Mutations of a minibinder against a putative lactoylglutathione lyase relative

The surface covered by the binder combined strands and loops, with aromatic and aliphatic side chains lying among polar ones. It belonged to a putative actinomycete enzyme related to lactoylglutathione lyase, possibly represented here by a single domain.

Target sequence: MITGVAKVVVPVDDQERAKQFWTGAIGFNVVMDEVHGDERWIEVEAPDRSVVLVLSRRPSDEPRRQVPAALPHSNVFLTCEDIEQTYAELTGRGVRFPTPPAEMHFGMWSMFEDWEGTRFALGQWGSPSA

Starting binder, 82 residues: SETRAERNQRLSIRFQRYLRAFLLEQERRAREEGPAGAPTKREQAEEFAREFYAFLSARGLAGDFTEESALRNAKKVLGVPQ

Backbone model:
């Protein structure tokens, strides 16, 4: 029987910058950062321990995926308890939001980007006043 | 039963995945057919809203989400004034 998802691989062009972004800006925790020969293995964990991301170096001959400018690149959908507070915190740390928090039918929605311009959706799916 | 947050997350994922596929197809058409007669962002939002709502309705997934909601949301994502 399959029992779960072990890890999610996130390709990155610079592993040290990725580590600093995901921990210092986004607030994930480092759970592994080891070097084996010329390979560096980095794992970062969501604060609620729901997911571990492997920040894997993108091969130099692999082109970045092109997506429409209005939409996120990532298949990892992020959540927060208070999107306005989170927006203020992240922008205060220099994170760029191509789409600031906006009211949608399905809740509050936003899109931020990492150092290499990879875009991520961040939503608040429950009502802040409820 | 499904919580409101789970329902909203699933609907957001469906909305974003379908809008992405729609926009990539629009870009493909523009490359192959040229820019003459290409739809405006407002026209894209309108066509997307019809197609996405039809998809949800056919599968019993719309709930209280309407074609008007799909249009309003698509306009916000595409930067079209309401």
């Amino acid at each position: 029987m399959i029992t779960g998802v072990a890890k999610v691989v996130v390709p990155v062009d610079d592993q040290e910058r990725a580590k600093q972004f995901w921990t210092g800006a986004i607030g994930f925790n480092v759970v592994m950062d080891e070097v084996h020969g010329d390979e560096r293995w980095i794992e970062v964990e969501a604060p609620d321990r729901s997911v571990v991301l492997v920040l894997s170096r993108r091969p130099s001959d692999e082109p970045r995926r092109q997506v429409p400018a209005a939409l996120p690149h990532s298949n990892v959908f992020l959540t927060c308890e208070d999107i306005e507070q989170t927006y203020a915190e992240l922008t205060g740390r220099g994170v760029r939001f191509p789409t600031p928090p906006a009211e949608m039918h399905f809740g509050m929605w936003s899109m931020f980007e990492d150092w290499e311009g990879t875009r991520f959706a961040l939503g608040q799916w429950g009502s802040p006043s409820a | 039963s499904e919580t409101r947050a789970e329902r909203n997350q699933r609907l957001s994922i469906r909305f974003q995945r379908y809008l992405r596929a729609f926009l990539l197809e629009q870009e493909r058409r523009a490359r192959e057919e040229g820019p003459a007669g290409a739809p405006t962002k407002r026209e894209q939002a309108e066509e997307f809203a019809r197609e996405f709502y039809a998809f949800l309705s056919a599968r019993g997934l719309a709930g209280d989400f309407t074609e008007e909601s799909a249009l309003r949301n698509a306009k916000k994502v595409l930067g079209v004034p309401q």

All structures and outcomes were computed, with designs judged by interface scores, and nothing was measured experimentally. Each round tested one binder mutation against the baseline, the best design up to that point.

Round 1 introduced p.Asn73Asp in helix 3. The starting design had no reliable placement on the target, so Asn73 had no assignable contacts. The mutant was superior by the score and became the baseline. Asp73 rested against target Met104 and hydrogen-bonded to the backbone of target His105. A carboxylate is a stronger hydrogen-bond acceptor than an amide, which may have helped anchor the helix.

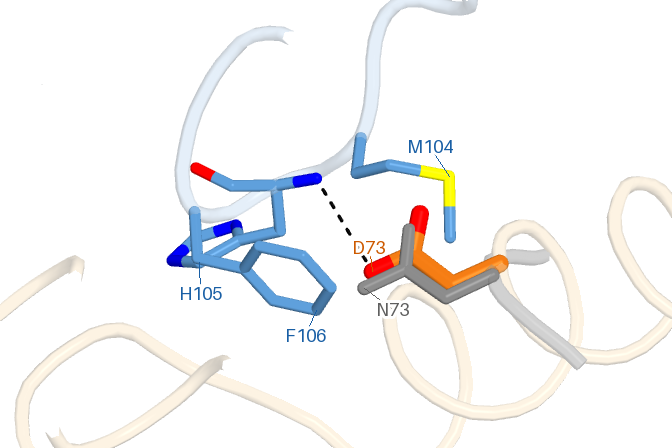
The p.Asn73Asp site with target Met104, His105 and Phe106, showing the old side chain in gray, the new one in orange and target residues in blue. Dashes in these pictures mark polar contacts in a single prediction; the description keeps to bonds found in a majority of the models.

In round 2, p.Ser12Ala changed a helix 1 serine that lay against target Phe106 and Trp125. The variant scored as superior and was carried forward. Alanine kept both contacts, so the benefit probably came from removing a hydroxyl from aromatic surroundings, or from alanine's greater helix propensity.

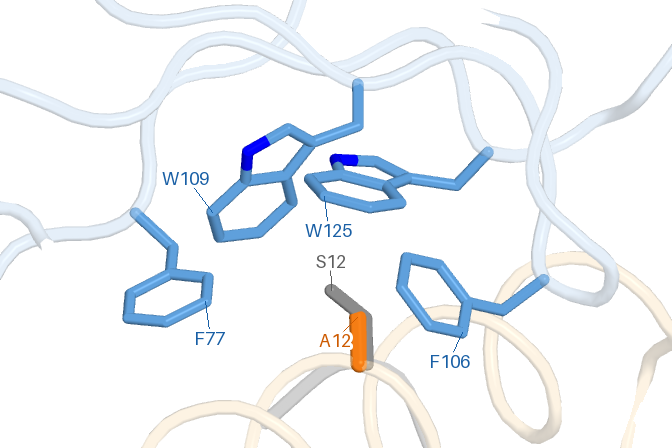
The p.Ser12Ala site with target Phe77, Phe106, Trp109 and Trp125.

Round 3 tested p.Asn8Val in helix 1, where the asparagine contacted target Phe106 and hydrogen-bonded to the backbone of target Trp125. The result was far inferior by the score and was discarded. The binder could no longer be placed with confidence. Valine's side chain cannot form hydrogen bonds, suggesting that this polar link helped position the helix.

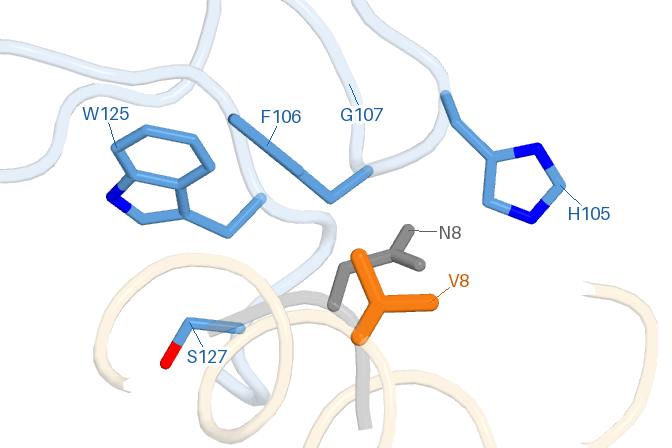
The p.Asn8Val site with target His105, Phe106, Gly107, Trp125 and Ser127.

The mutation in round 4, p.Phe15Leu, replaced a helix 1 ring that sat against target Met104 and Phe106. It proved inferior, and Phe15 stayed. Leucine only grazed target Phe106, and binder Leu24 lost target Pro68, although binder Asn8 gained a hydrogen bond to the Phe106 backbone. The smaller side chain apparently could not span both of the ring's partners.

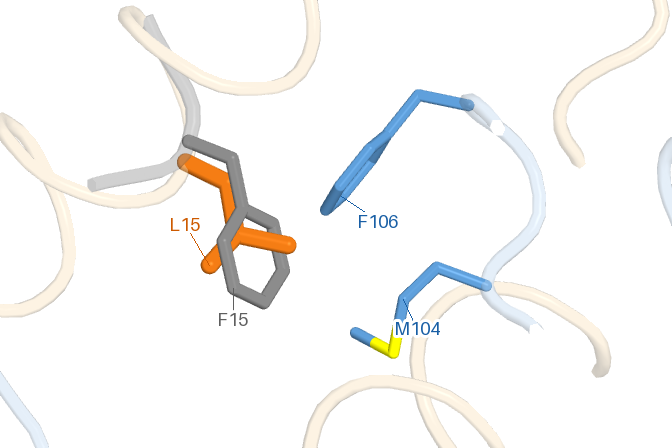
The p.Phe15Leu site with target Met104 and Phe106.

Round 5 examined p.Ile13Val at a helix 1 position in contact with target Phe77. By the score, the variant was comparable to the baseline, which was retained. Valine reached the same ring, so isoleucine's extra carbon seemed to add little.

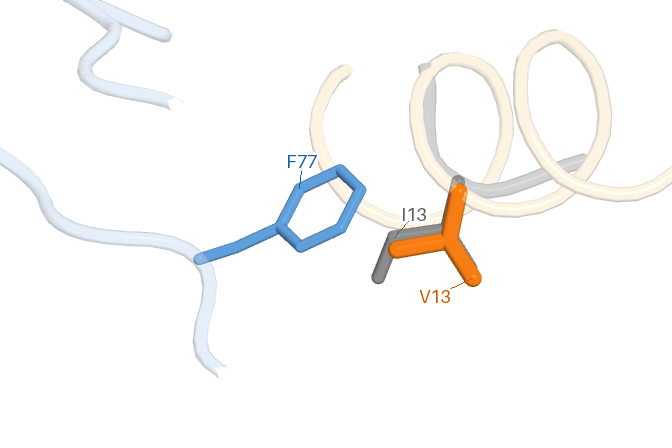
The p.Ile13Val site with target Phe77.

In round 6, p.Arg20Lys altered a helix 1 arginine that leaned on target Leu71, close to the like charge of target Arg65. The score was essentially unchanged, and Arg20 remained. Lysine kept the Leu71 contact, no longer sat near Arg65 and hydrogen-bonded to the backbone of target Pro72. These seemingly favorable changes brought no clear gain, for reasons the contacts did not reveal.

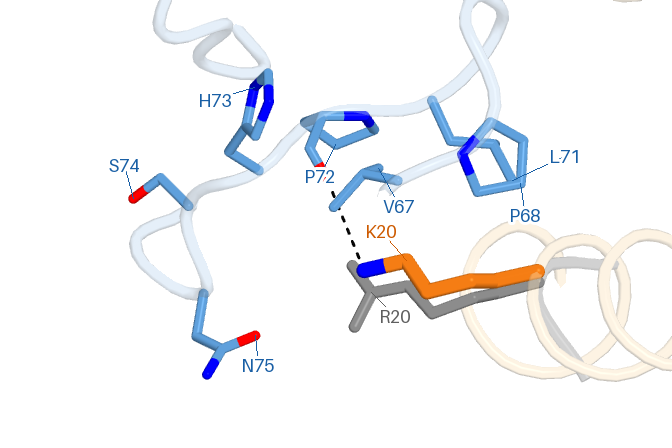
The p.Arg20Lys site with target Pro68, Leu71, Pro72 and neighboring residues.

Round 7 made p.Arg4Phe near the beginning of helix 1, where arginine only brushed target Trp125. The two designs scored about equally, and the baseline stood. Phenylalanine skimmed target Trp125, Gly126 and Ser127, probably too far out on the rim for its ring to be usefully buried.

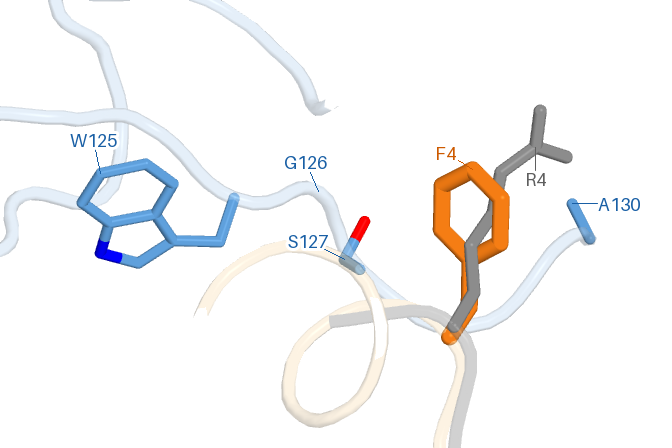
The p.Arg4Phe site with target Trp125, Gly126, Ser127 and Ala130.

For round 8, p.Leu23Val shortened a helix 1 side chain that met target Pro68. The mutant was on a par with the baseline and was not adopted. Valine also met the proline, suggesting that either aliphatic residue sufficed.

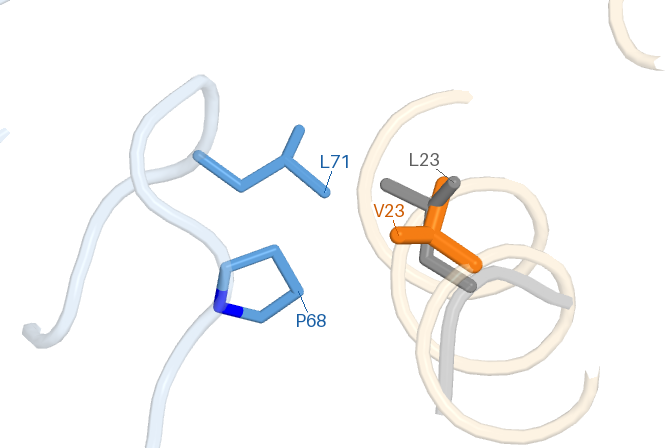
The p.Leu23Val site with target Pro68 and Leu71.

Round 9 applied p.Asp73His to the helix 3 aspartate that touched target Met104 and hydrogen-bonded to the target His105 backbone. This design was markedly inferior by the score, and Asp73 was kept. As with asparagine, no dependable binding arrangement emerged. Polarity alone thus seemed insufficient, and the site probably favored a compact, negatively charged acceptor.

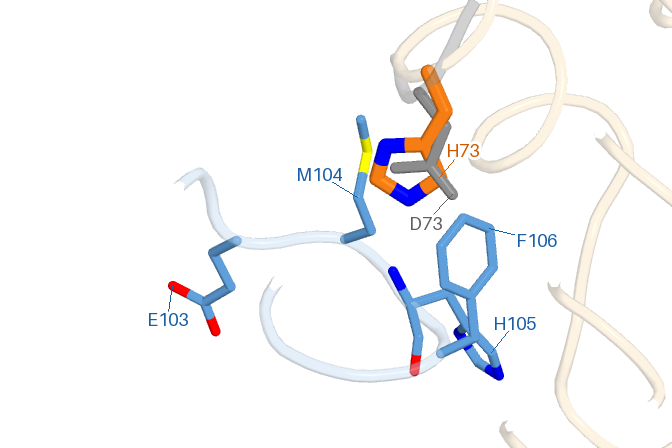
The p.Asp73His site with target Glu103, Met104, His105 and Phe106.

In round 10, p.Gln16Met replaced a helix 1 glutamine that contacted target Pro72, Phe77 and Trp109. The score rated the mutant superior, making it the new baseline. Methionine retained only the Trp109 contact. A flexible, nonpolar thioether plausibly suited this hydrophobic patch better than an amide, despite having fewer partners.

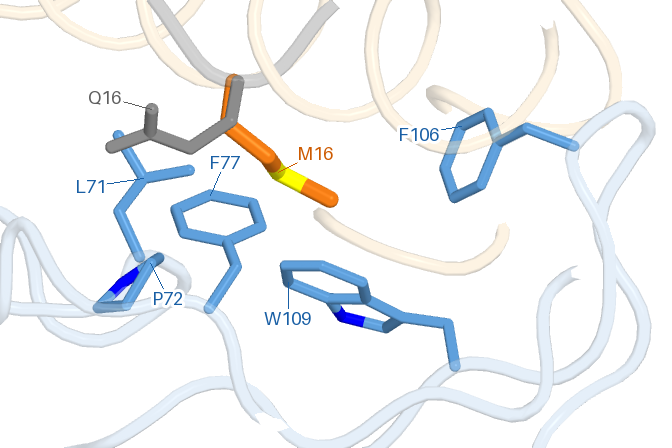
The p.Gln16Met site with target Leu71, Pro72, Phe77, Phe106 and Trp109.

Round 11 tested p.Lys76Thr in helix 3, where lysine lay against target Met104 and hydrogen-bonded to the backbone of target Glu103. The outcome was roughly equivalent, leaving the baseline in place. Threonine lost the hydrogen bond but kept Met104, which binder Val77 now touched as well. The bond was either of little value or offset by the added packing.

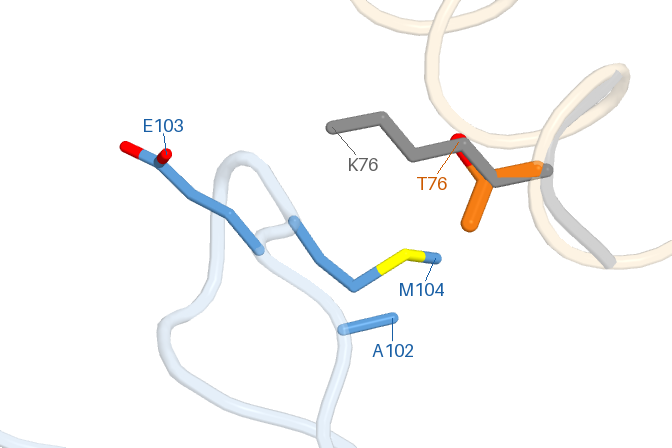
The p.Lys76Thr site with target Ala102, Glu103 and Met104.

Round 12 introduced p.Phe65Leu in a binder loop, at a residue resting on target His105. The variant was superior by the score and replaced the baseline. Leucine kept that contact while the surrounding interface shifted. Binder Phe15 gained packing against target Met104 and His105, and binder Met16 reached target Leu71. Binder Leu11 lost its packing on target Phe106, while binder Asp64 and Ser69 lost a hydrogen bond and a packing contact, respectively, with His105. The smaller residue may have let helix 1 settle more favorably, but this mixed exchange offered no firm explanation.

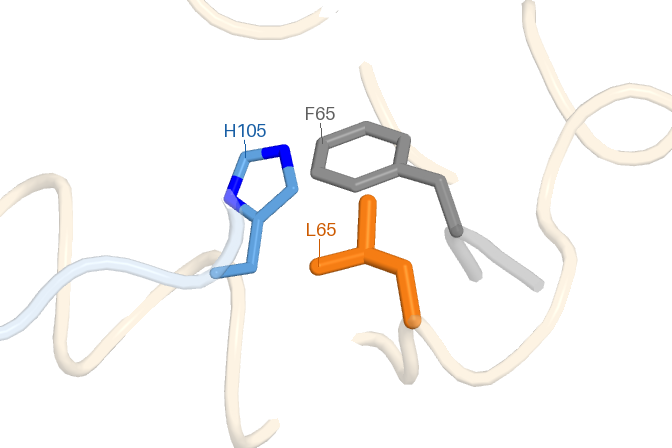
The p.Phe65Leu site with target His105.

In round 13, p.Leu11Phe enlarged a helix 1 residue that was then only in light contact with target His105 and Phe106. It scored as inferior and was dropped. The ring pressed against His105 but did not engage Phe106. The contacts left the decline unexplained, though a rigid ring may have fitted this edge awkwardly.

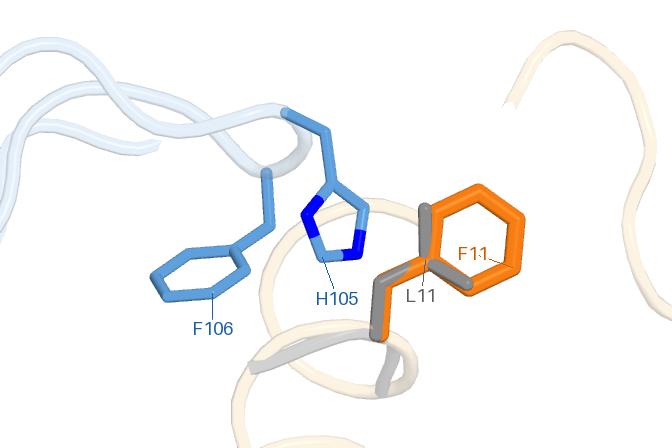
The p.Leu11Phe site with target His105 and Phe106.

Round 14 brought p.Ala12Phe to the helix 1 alanine beside target Phe106 and Trp125. The resulting design was superior and became the baseline. Phenylalanine kept both partners and added target Phe77, Trp109 and Ala121. Binder Leu11 now packed against target His105 and Phe106, while binder Met16 lost target Leu71. The ring appeared to fill a largely aromatic pocket, consistent with the progression from serine through alanine to phenylalanine.

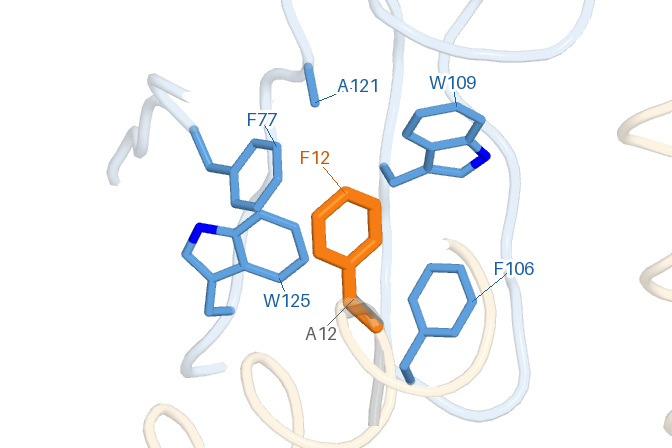
The p.Ala12Phe site with target Phe77, Phe106, Trp109, Ala121 and Trp125.

In round 15, p.Ala5Phe replaced a helix 1 alanine that sat against target Trp125. By the score, it was far inferior, and Ala5 was retained. The ring spread over target Trp125, Gly126, Ser127 and Pro128, and binder Asn8 and Met16 gained packing on target Trp125 and Pro72, respectively. However, binder Phe12 lost target Ala121. The added bulk may have levered the helix outward and partly unseated Phe12.

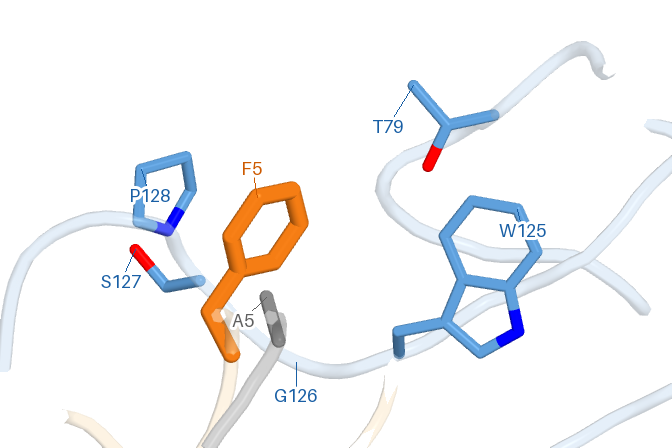
The p.Ala5Phe site with target Thr79, Trp125, Gly126, Ser127 and Pro128.

Round 16 examined p.Met16Lys at the helix 1 methionine that contacted target Trp109. The mutant was inferior by the score and was set aside. Lysine met target Pro72 and Phe77 instead, and binder Leu23 lost target Leu71. Since glutamine had also scored below methionine, this patch probably disfavored polar or charged end groups.

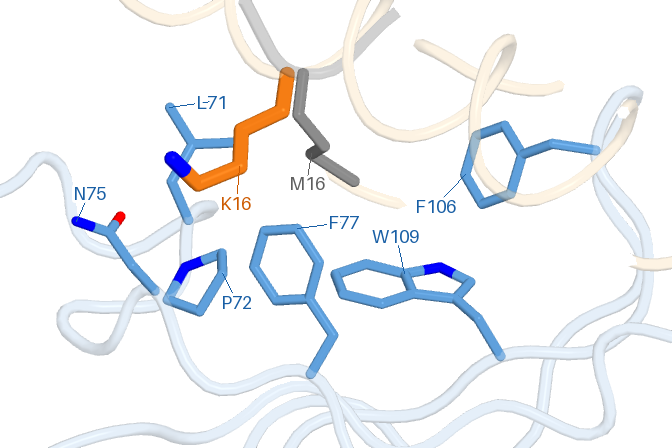
The p.Met16Lys site with target Leu71, Pro72, Asn75, Phe77, Phe106 and Trp109.

The best design overall came from round 14 and carried p.Ser12Phe, p.Gln16Met, p.Phe65Leu and p.Asn73Asp. It was far superior to the start by the score, and its interface was predicted with confidence.

Final binder sequence: SETRAERNQRLFIRFMRYLRAFLLEQERRAREEGPAGAPTKREQAEEFAREFYAFLSARGLAGDLTEESALRDAKKVLGVPQ

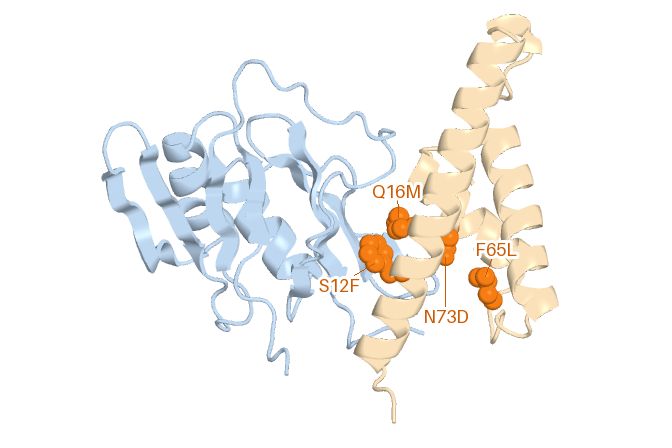
The whole final complex, with the target in pale blue, the binder in pale orange and side chains that differ from the start as orange spheres.

For this target, the predictions favored a hydrophobic face on binder helix 1, with Phe12 in the aromatic pocket, Phe15 across target Met104, His105 and Phe106, and nonpolar Met16 against target Trp109. They also favored two polar anchors to the target backbone: binder Asn8 at Trp125, and binder Asp73 at His105, with which it made a further hydrogen bond in the final model. Leucine was preferred to phenylalanine at binder positions 11 and 65, both beside target His105, and position 5 favored small alanine. Binder positions 4, 13, 20, 23 and 76 tolerated the substitutions tried. The changes to avoid, on these predictions, were replacing either polar anchor, adding bulk at position 5 or 11, shrinking Phe15 and placing a polar or charged side chain at position 16.